Mutating a minibinder against an ant RecA family protein

The target is a RecA family profile 1 domain-containing protein from Formicidae.

Target sequence: MVKLNADVHPSLSETITENLRRRNIVTIVDFISTNPIKLTNITGLLHTDVLQMKHYILKKFGGVKKNATQLLVIERNVIPTSVTCLDELLRGGLYPGQLCELCGPRASGKTQLCFTIAANVASRSGGIVWYFDTKKDFCRLRYEGIMRARNFEPKIIKDALRSTKIYQARSSYELVQVLRQSVTLCKQEQNEASFEERKILLVIIDSLPAIIFKVPRNAQQSDNQTTYELEDLAEVCRFLTMEYQAVIITVNLLSQWNSSEQTNAANITPALGKYWANIPATRLLITRLHGETRKINVWKDLRLIENSSCTVTINDIGVTS

Starting binder sequence: DDDDDKRLLRYYRRNGKDIYIYRDDDGNIFIYIIDDDGNVEVILIPKFDGYYWVLRLKGKLER

Here is the predicted structure of the unmutated complex.
Amino acid sequence: MVKLNADVHPSLSETITENLRRRNIVTIVDFISTNPIKLTNITGLLHTDVLQMKHYILKKFGGVKKNATQLLVIERNVIPTSVTCLDELLRGGLYPGQLCELCGPRASGKTQLCFTIAANVASRSGGIVWYFDTKKDFCRLRYEGIMRARNFEPKIIKDALRSTKIYQARSSYELVQVLRQSVTLCKQEQNEASFEERKILLVIIDSLPAIIFKVPRNAQQSDNQTTYELEDLAEVCRFLTMEYQAVIITVNLLSQWNSSEQTNAANITPALGKYWANIPATRLLITRLHGETRKINVWKDLRLIENSSCTVTINDIGVTS
Amino acid sequence: DDDDDKRLLRYYRRNGKDIYIYRDDDGNIFIYIIDDDGNVEVILIPKFDGYYWVLRLKGKLER
Repeated sequence: MVKLNADVHPSLSETITENLRRRNIVTIVDFISTNPIKLTNITGLLHTDVLQMKHYILKKFGGVKKNATQLLVIERNVIPTSVTCLDELLRGGLYPGQLCELCGPRASGKTQLCFTIAANVASRSGGIVWYFDTKKDFCRLRYEGIMRARNFEPKIIKDALRSTKIYQARSSYELVQVLRQSVTLCKQEQNEASFEERKILLVIIDSLPAIIFKVPRNAQQSDNQTTYELEDLAEVCRFLTMEYQAVIITVNLLSQWNSSEQTNAANITPALGKYWANIPATRLLITRLHGETRKINVWKDLRLIENSSCTVTINDIGVTS
Repeated sequence: DDDDDKRLLRYYRRNGKDIYIYRDDDGNIFIYIIDDDGNVEVILIPKFDGYYWVLRLKGKLER
């Protein structure tokens, strides 16, 4: 491993490097993975300087801003959503190995967008959709209707329906358990498969708040349990994205208040708290404009232009530009 | 201080390589890919500035 020295970064003097070494921070991996506040305390450098050093080292030694797609030594294939303006907004569509969160108020069209994307993926050769329906909102008739209205051939519709696995999870524990079991099944399938084309896996969780907030909180025990449940979910999602190049779509609601302060000029945040807010690579905000028209904003994504948007319509062919 | 910071999430063997996946308390993912010849690939996936960064390093196990 590359050891820390002044060649790694000019600010790594012999004194600073020795102080780091005394705390078992010897390599660039150790430095990058150590909490910035701990590094500030050890080195005496400013917090902003430590962050800039991490960024510099990541760029110098081949760090790239992207998902774990390169872990499989396979070129990333962008998955179109089949919604033209959304695909343009996302610079091609959904990226295998990433988690995308859809946020918006009730009836903003999040489920309809999920059906539209799922239909497009399931109709592709090798496409597999795992749909976790936590609100009992999945409608096979509507899902099939989208495919028919898009003029899919009957055989393609039949195969797409067969490639769509619907799971009705009643709790966060059940959701994580089914996801872990599904990983095991994917391993067995991979071992039996020849050198054929890779499968495209789309995982949809519609929605997380419906199962995270289902149990009334009582005492501190509820808060600790919610945190562990979200950590377990993030772990299995990260594994699916890294190992199987899955695209994961999670559906979330909005929280209008920060309960600690009342400064508010429309403090809208994603539901599920601060831990989960940092997990999705991409966050889209879907809001109603008028009639069947919706606006989709890029709320968070450091690669895309923040707050860029497009307008879509919900109709019998699903979500369209 | 410490070696206990990382929790082993998964171990498996694929294509003649041992793959160890760890997570630490800060949410960094470490993937160690070790072949039968002792060649090691370390993949660090920190979340920094809201991006997932992939840092891939190659080496050989020291004795």

All structures and binding outcomes here are computed predictions, not measurements.

1. The first variant combines I29M, Y51E, Y52F and L55A, and my prediction is that it weakens binding. Neither it nor the starting design has a reliable placement on the target, so contacts cannot explain the difference. The starting design remains the incumbent, the best design so far.

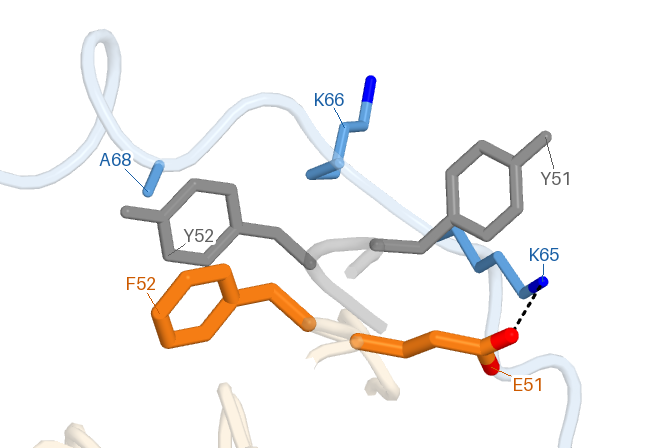
Y52F and Y51E near target Lys65, Lys66 and Ala68, with the old binder overlaid on the new pose, old side chains gray, new ones orange and target residues blue. Here and below, any dashes link polar atoms that lie close in one sampled model; the text goes by what most predictions agree on, which may be fewer bonds.

2. Relative to the incumbent, K47S is predicted to bind worse. It removes a positive charge from binder strand 4, but the pose is still uncertain and the cause is unclear. Lys47 stays.

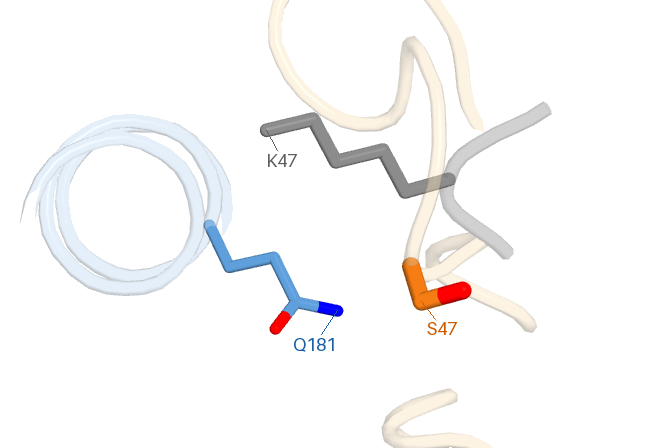
K47S near target Gln181, with the old binder overlaid on the new pose.

3. For I43K with L57V, the predicted affinity is compromised. Binder strand 4 trades a hydrophobic side chain for a charged one, and a strand 5 side chain shortens. There is again no dependable pose to interpret, and both mutations are dropped.

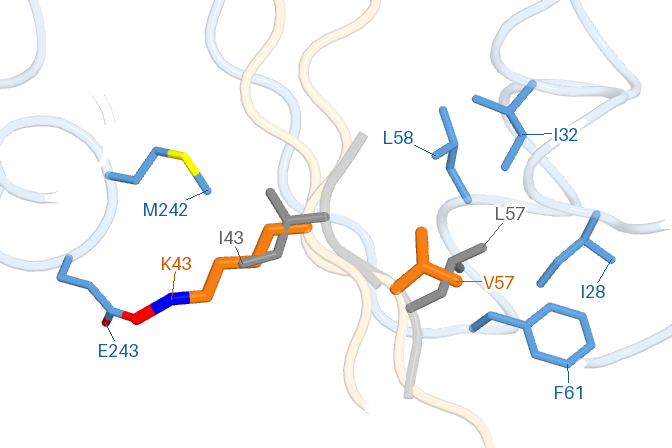
L57V and I43K near target Ile28, Ile32, Leu58 and Met242, with the old binder overlaid on the new pose.

4. I expect P46T to strengthen binding greatly. The binder now has a well-defined pose, although its new Thr46 only grazes target Ile32. Proline restricts the backbone and lacks the amide hydrogen used in strand pairing, so removing it may help by making strand 4 more regular. This variant becomes the incumbent.

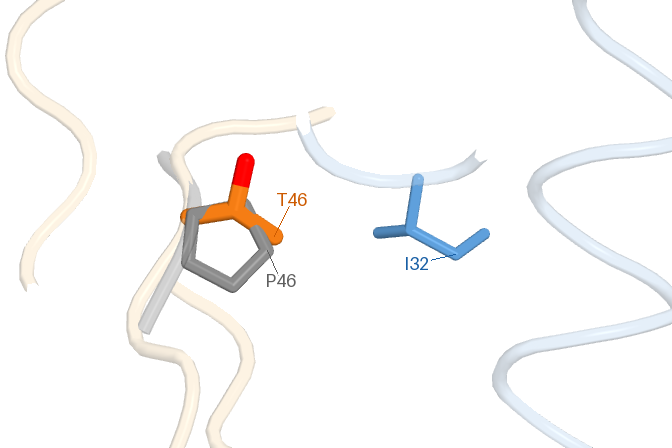
P46T beside target Ile32, with the old binder overlaid on the new pose.

5. Compared with the incumbent, D24L with V54T is predicted to bind far worse. Binder Asp24 only brushes target Ser33, whereas binder Val54 rests against target Lys66 and forms a backbone-to-backbone hydrogen bond with target Val64. With the mutations, the pose becomes uncertain. Threonine's hydroxyl may be poorly accommodated at this pairing, though D24L could also be responsible. Neither is kept.

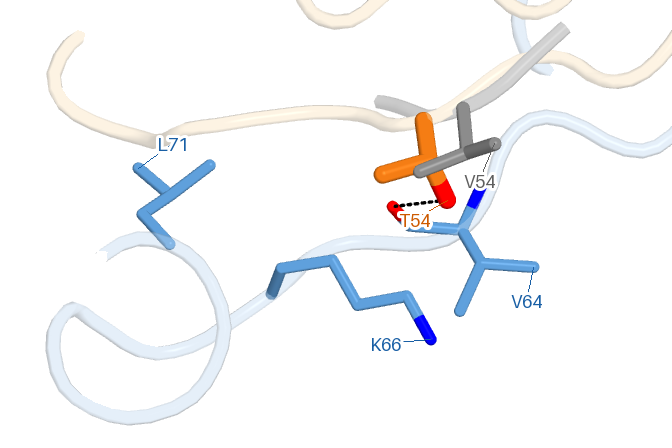
V54T with target Val64, Lys66 and Leu71.

6. For F48L with L57Q, the modelled affinity is improved. Binder Leu48 keeps phenylalanine's contacts with target Lys54 and His55 but gives up Leu51 and Leu58. Binder Gln57 still lies against target Ile28, reaches Val29 too, and hydrogen-bonds to the backbone of Val2, which a leucine side chain cannot do. Elsewhere, binder Asp26 gains a hydrogen bond to target Asn35, while binder Leu44 and Leu55 meet target Val29 and Ile28, respectively. Neither mutation can be credited alone, and both pass into the incumbent.

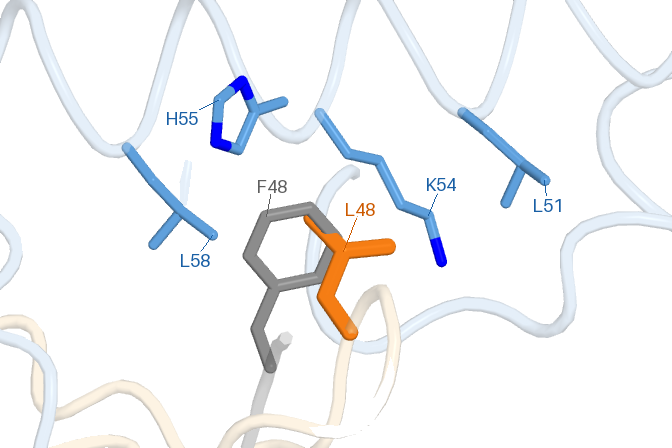
F48L with target Leu51, Lys54, His55 and Leu58.

7. My prediction is that R14W, D26T, T46F and G59V together weaken binding sharply. In the incumbent, Arg14 is near the like charge of target Arg198, Asp26 bonds to target Asn35, and Thr46 and Gly59 lightly touch target Ile32 and Met1. The variant has no settled pose. Added bulk or loss of the aspartate may outweigh any relief of repulsion, and all four mutations are discarded.

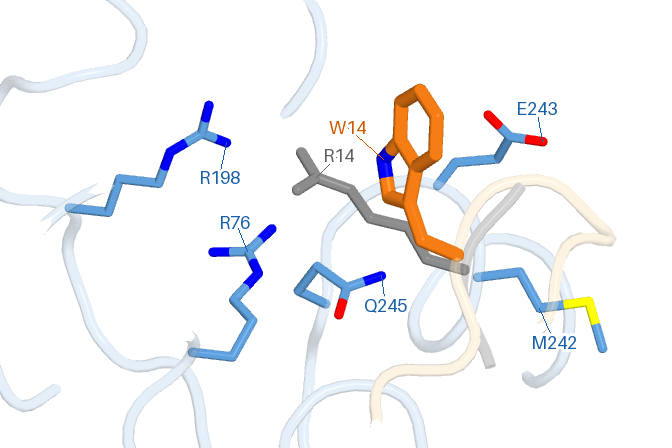
R14W near target Arg76, Arg198 and Glu243, with the variant overlaid on the earlier pose.

8. Relative to the incumbent, R7E is expected to bind about the same. Neither arginine nor glutamate makes a lasting target contact from this spot on binder strand 1, which may be why the charge reversal matters little. The incumbent stands.

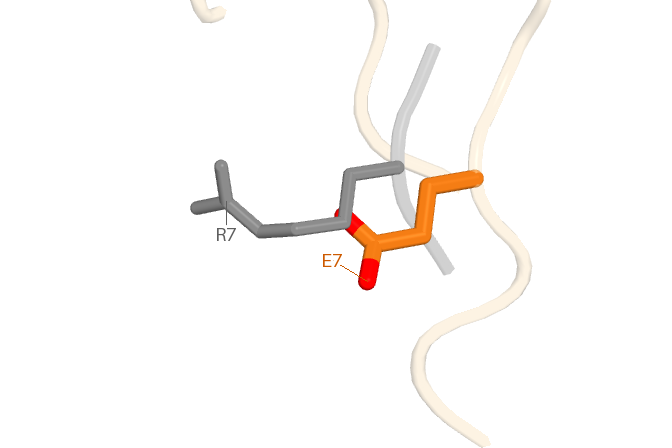
R7E, with no target residue near enough to draw.

9. For R14Y, D26P, L48I and L55A together, the predicted affinity is severely compromised. Besides replacing binder Arg14, they remove the aspartate that bonds to target Asn35 and reshape the side chain facing target Lys54 and His55. Binder Leu55 also lies against target Ile28, Leu58 and Phe61, a hydrophobic patch that alanine is probably too short to cover. No reliable pose remains to separate these effects, and the variant is rejected.

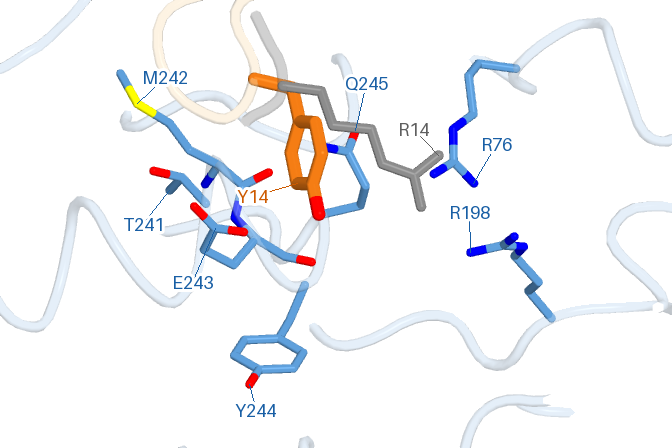
R14Y near target Arg198, Met242 and Glu243, with the variant overlaid on the earlier pose.

10. I expect D3S to leave binding essentially unchanged. This binder loop position has no persistent target contact before or after. The pose shifts, and target His55 gains a hydrogen bond and packing from binder Asp49 while losing contact with binder Trp53, possibly an even trade. The mutation is not adopted.

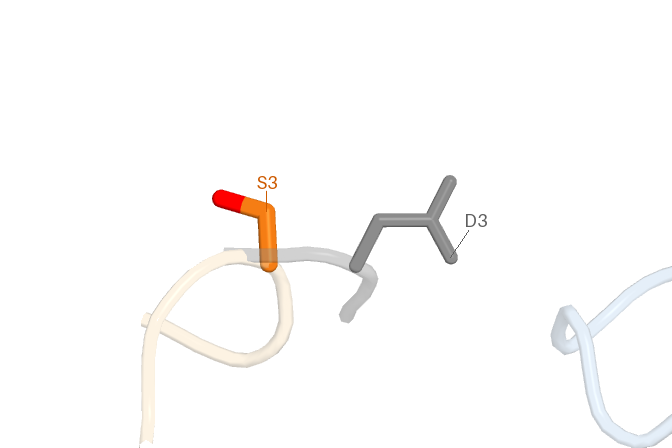
D3S, with no target residue near enough to draw.

11. Against the incumbent, the variant with R14E, N15D, N28R and L48F is predicted to bind far worse. Its placement is uncertain, so only the old contacts offer clues. Binder Glu14 might suit target Arg198, but Asp15 puts a negative charge where asparagine grazed target Glu243. Binder Arg28 replaces an asparagine that nestles against target Ser33 and hydrogen-bonds to its backbone. Binder Phe48 allowed a clear pose earlier, so it seems unlikely to be the whole cause. None is retained.

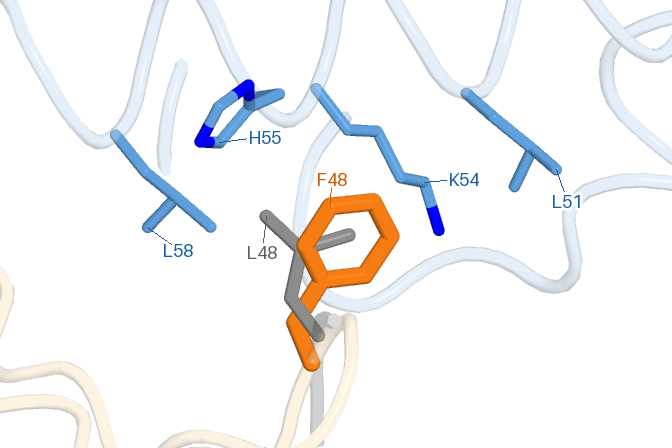
L48F with target Leu51, Lys54, His55 and Leu58.

12. For I21K, the computed affinity is about unaltered. Binder Ile21 has no consistent target partner, while lysine, in a shifted pose, hydrogen-bonds to the backbone of target Glu75. That bond may merely replace bonds to water. The incumbent keeps Ile21.

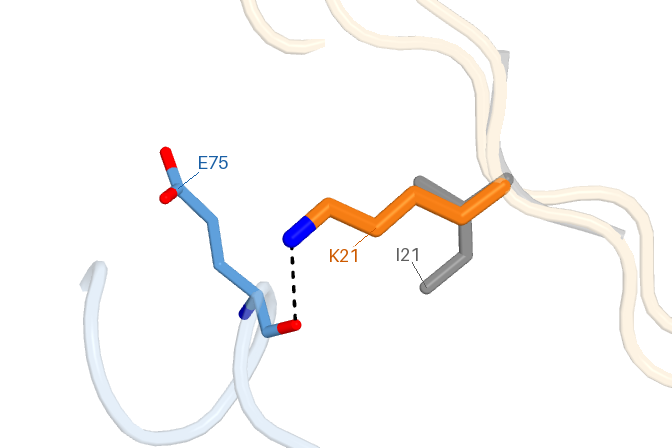
I21K beside target Glu75, with the old binder overlaid on the new pose.

13. My prediction is that D3S with V40L leaves binding much as it is. Neither binder position engages the target steadily in either form. Binder Gln57 picks up a contact with target Met1 to no evident benefit, and the incumbent stays.

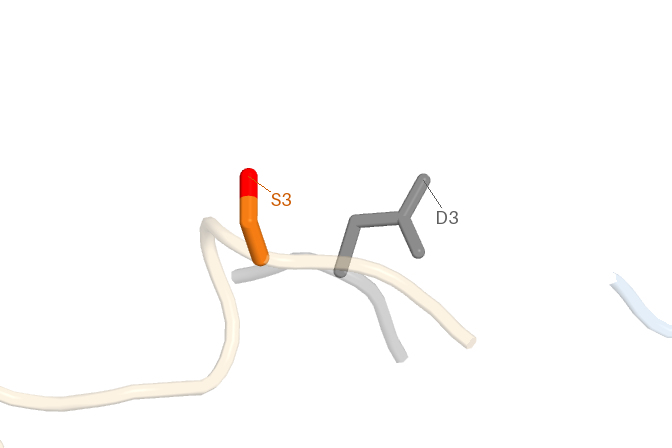
D3S, with the old binder overlaid on the new pose and no target residue near enough to draw.

14. Relative to the incumbent, the combination of D3S, R7E, D36K and Y51E is predicted to bind better. Binder Glu51 preserves tyrosine's packing against target Lys65 and adds a salt bridge to it. Binder Thr46 settles against target Ile32, and target His55 exchanges its contact with binder Trp53 for a hydrogen bond with binder Asp49. The other three mutated positions make no steady contact, and D3S and R7E were each neutral alone. The salt bridge is therefore a plausible cause, but Y51E is not isolated here and also appeared in the unsuccessful first variant. All four mutations are carried forward.

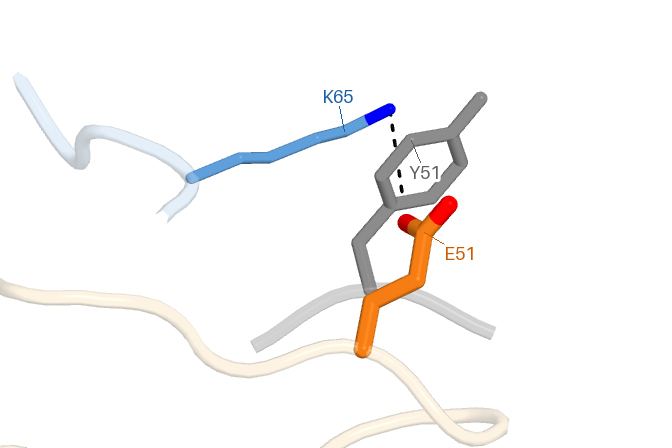
Y51E beside target Lys65.

15. For Y11M with T46A, the modelled affinity is heavily compromised. Binder Tyr11 lies against target Met242, whereas Met11 finds no stable partner. Binder position 46 moves from target Ile32 to Leu58, and binder Asp26 loses its bond to target Asn35. New packing of binder Gln57 against target Met1 and Val2 apparently fails to compensate. Either mutation could be responsible, and neither is kept.

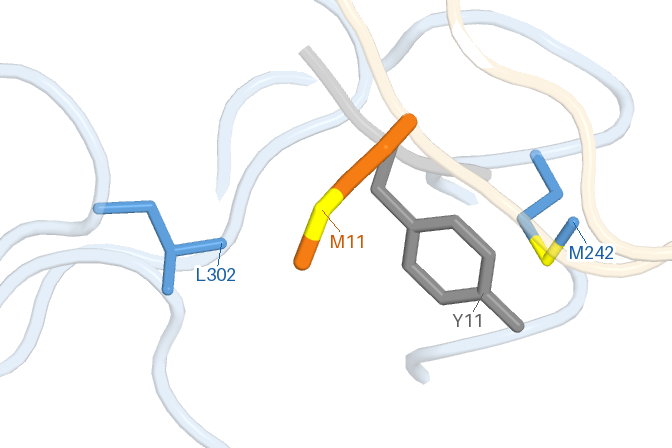
Y11M with target Met242 and Leu302.

The best design overall is variant 14, which carries D3S, R7E, D36K, P46T, F48L, Y51E and L57Q. It has a confidently modelled interface and is predicted to bind far better than the start.

Final binder sequence: DDSDDKELLRYYRRNGKDIYIYRDDDGNIFIYIIDKDGNVEVILITKLDGEYWVLRQKGKLER

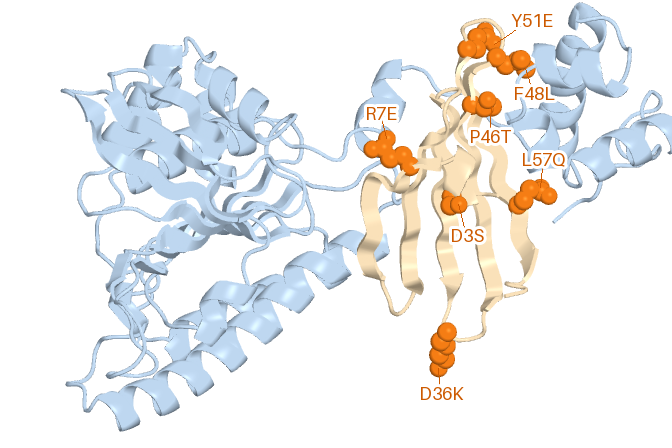
The final complex, with the target pale blue, the binder pale orange and side chains that differ from the start as orange spheres.

The predictions favor a binder whose strand 5 pairs with the target backbone, joining binder Tyr52, Val54 and Lys58 to target Lys66, Val64 and Met1, respectively. Large hydrophobic side chains supply the packing: binder Trp53 and Leu55 around target Leu58, binder Phe30 and Leu44 on target Val29, and binder Tyr11 on target Met242. Leucine suffices at binder position 48.

The favored polar residues each have a partner. Binder Glu51, Arg13 and Arg56 complement the charges of target Lys65, Glu243 and Glu196. Binder Asn28 and Gln57 offer amides to the target backbone, while binder Asp26 and Asp49 hydrogen-bond to target Asn35 and His55.

The clearest single preference is for threonine over proline at binder position 46. With less certainty, because the mutations came in groups, the predictions argue against alanine or phenylalanine there, a polar residue in place of Val54, a shortened Leu55, and replacement of Tyr11, Asp26 or Asn28.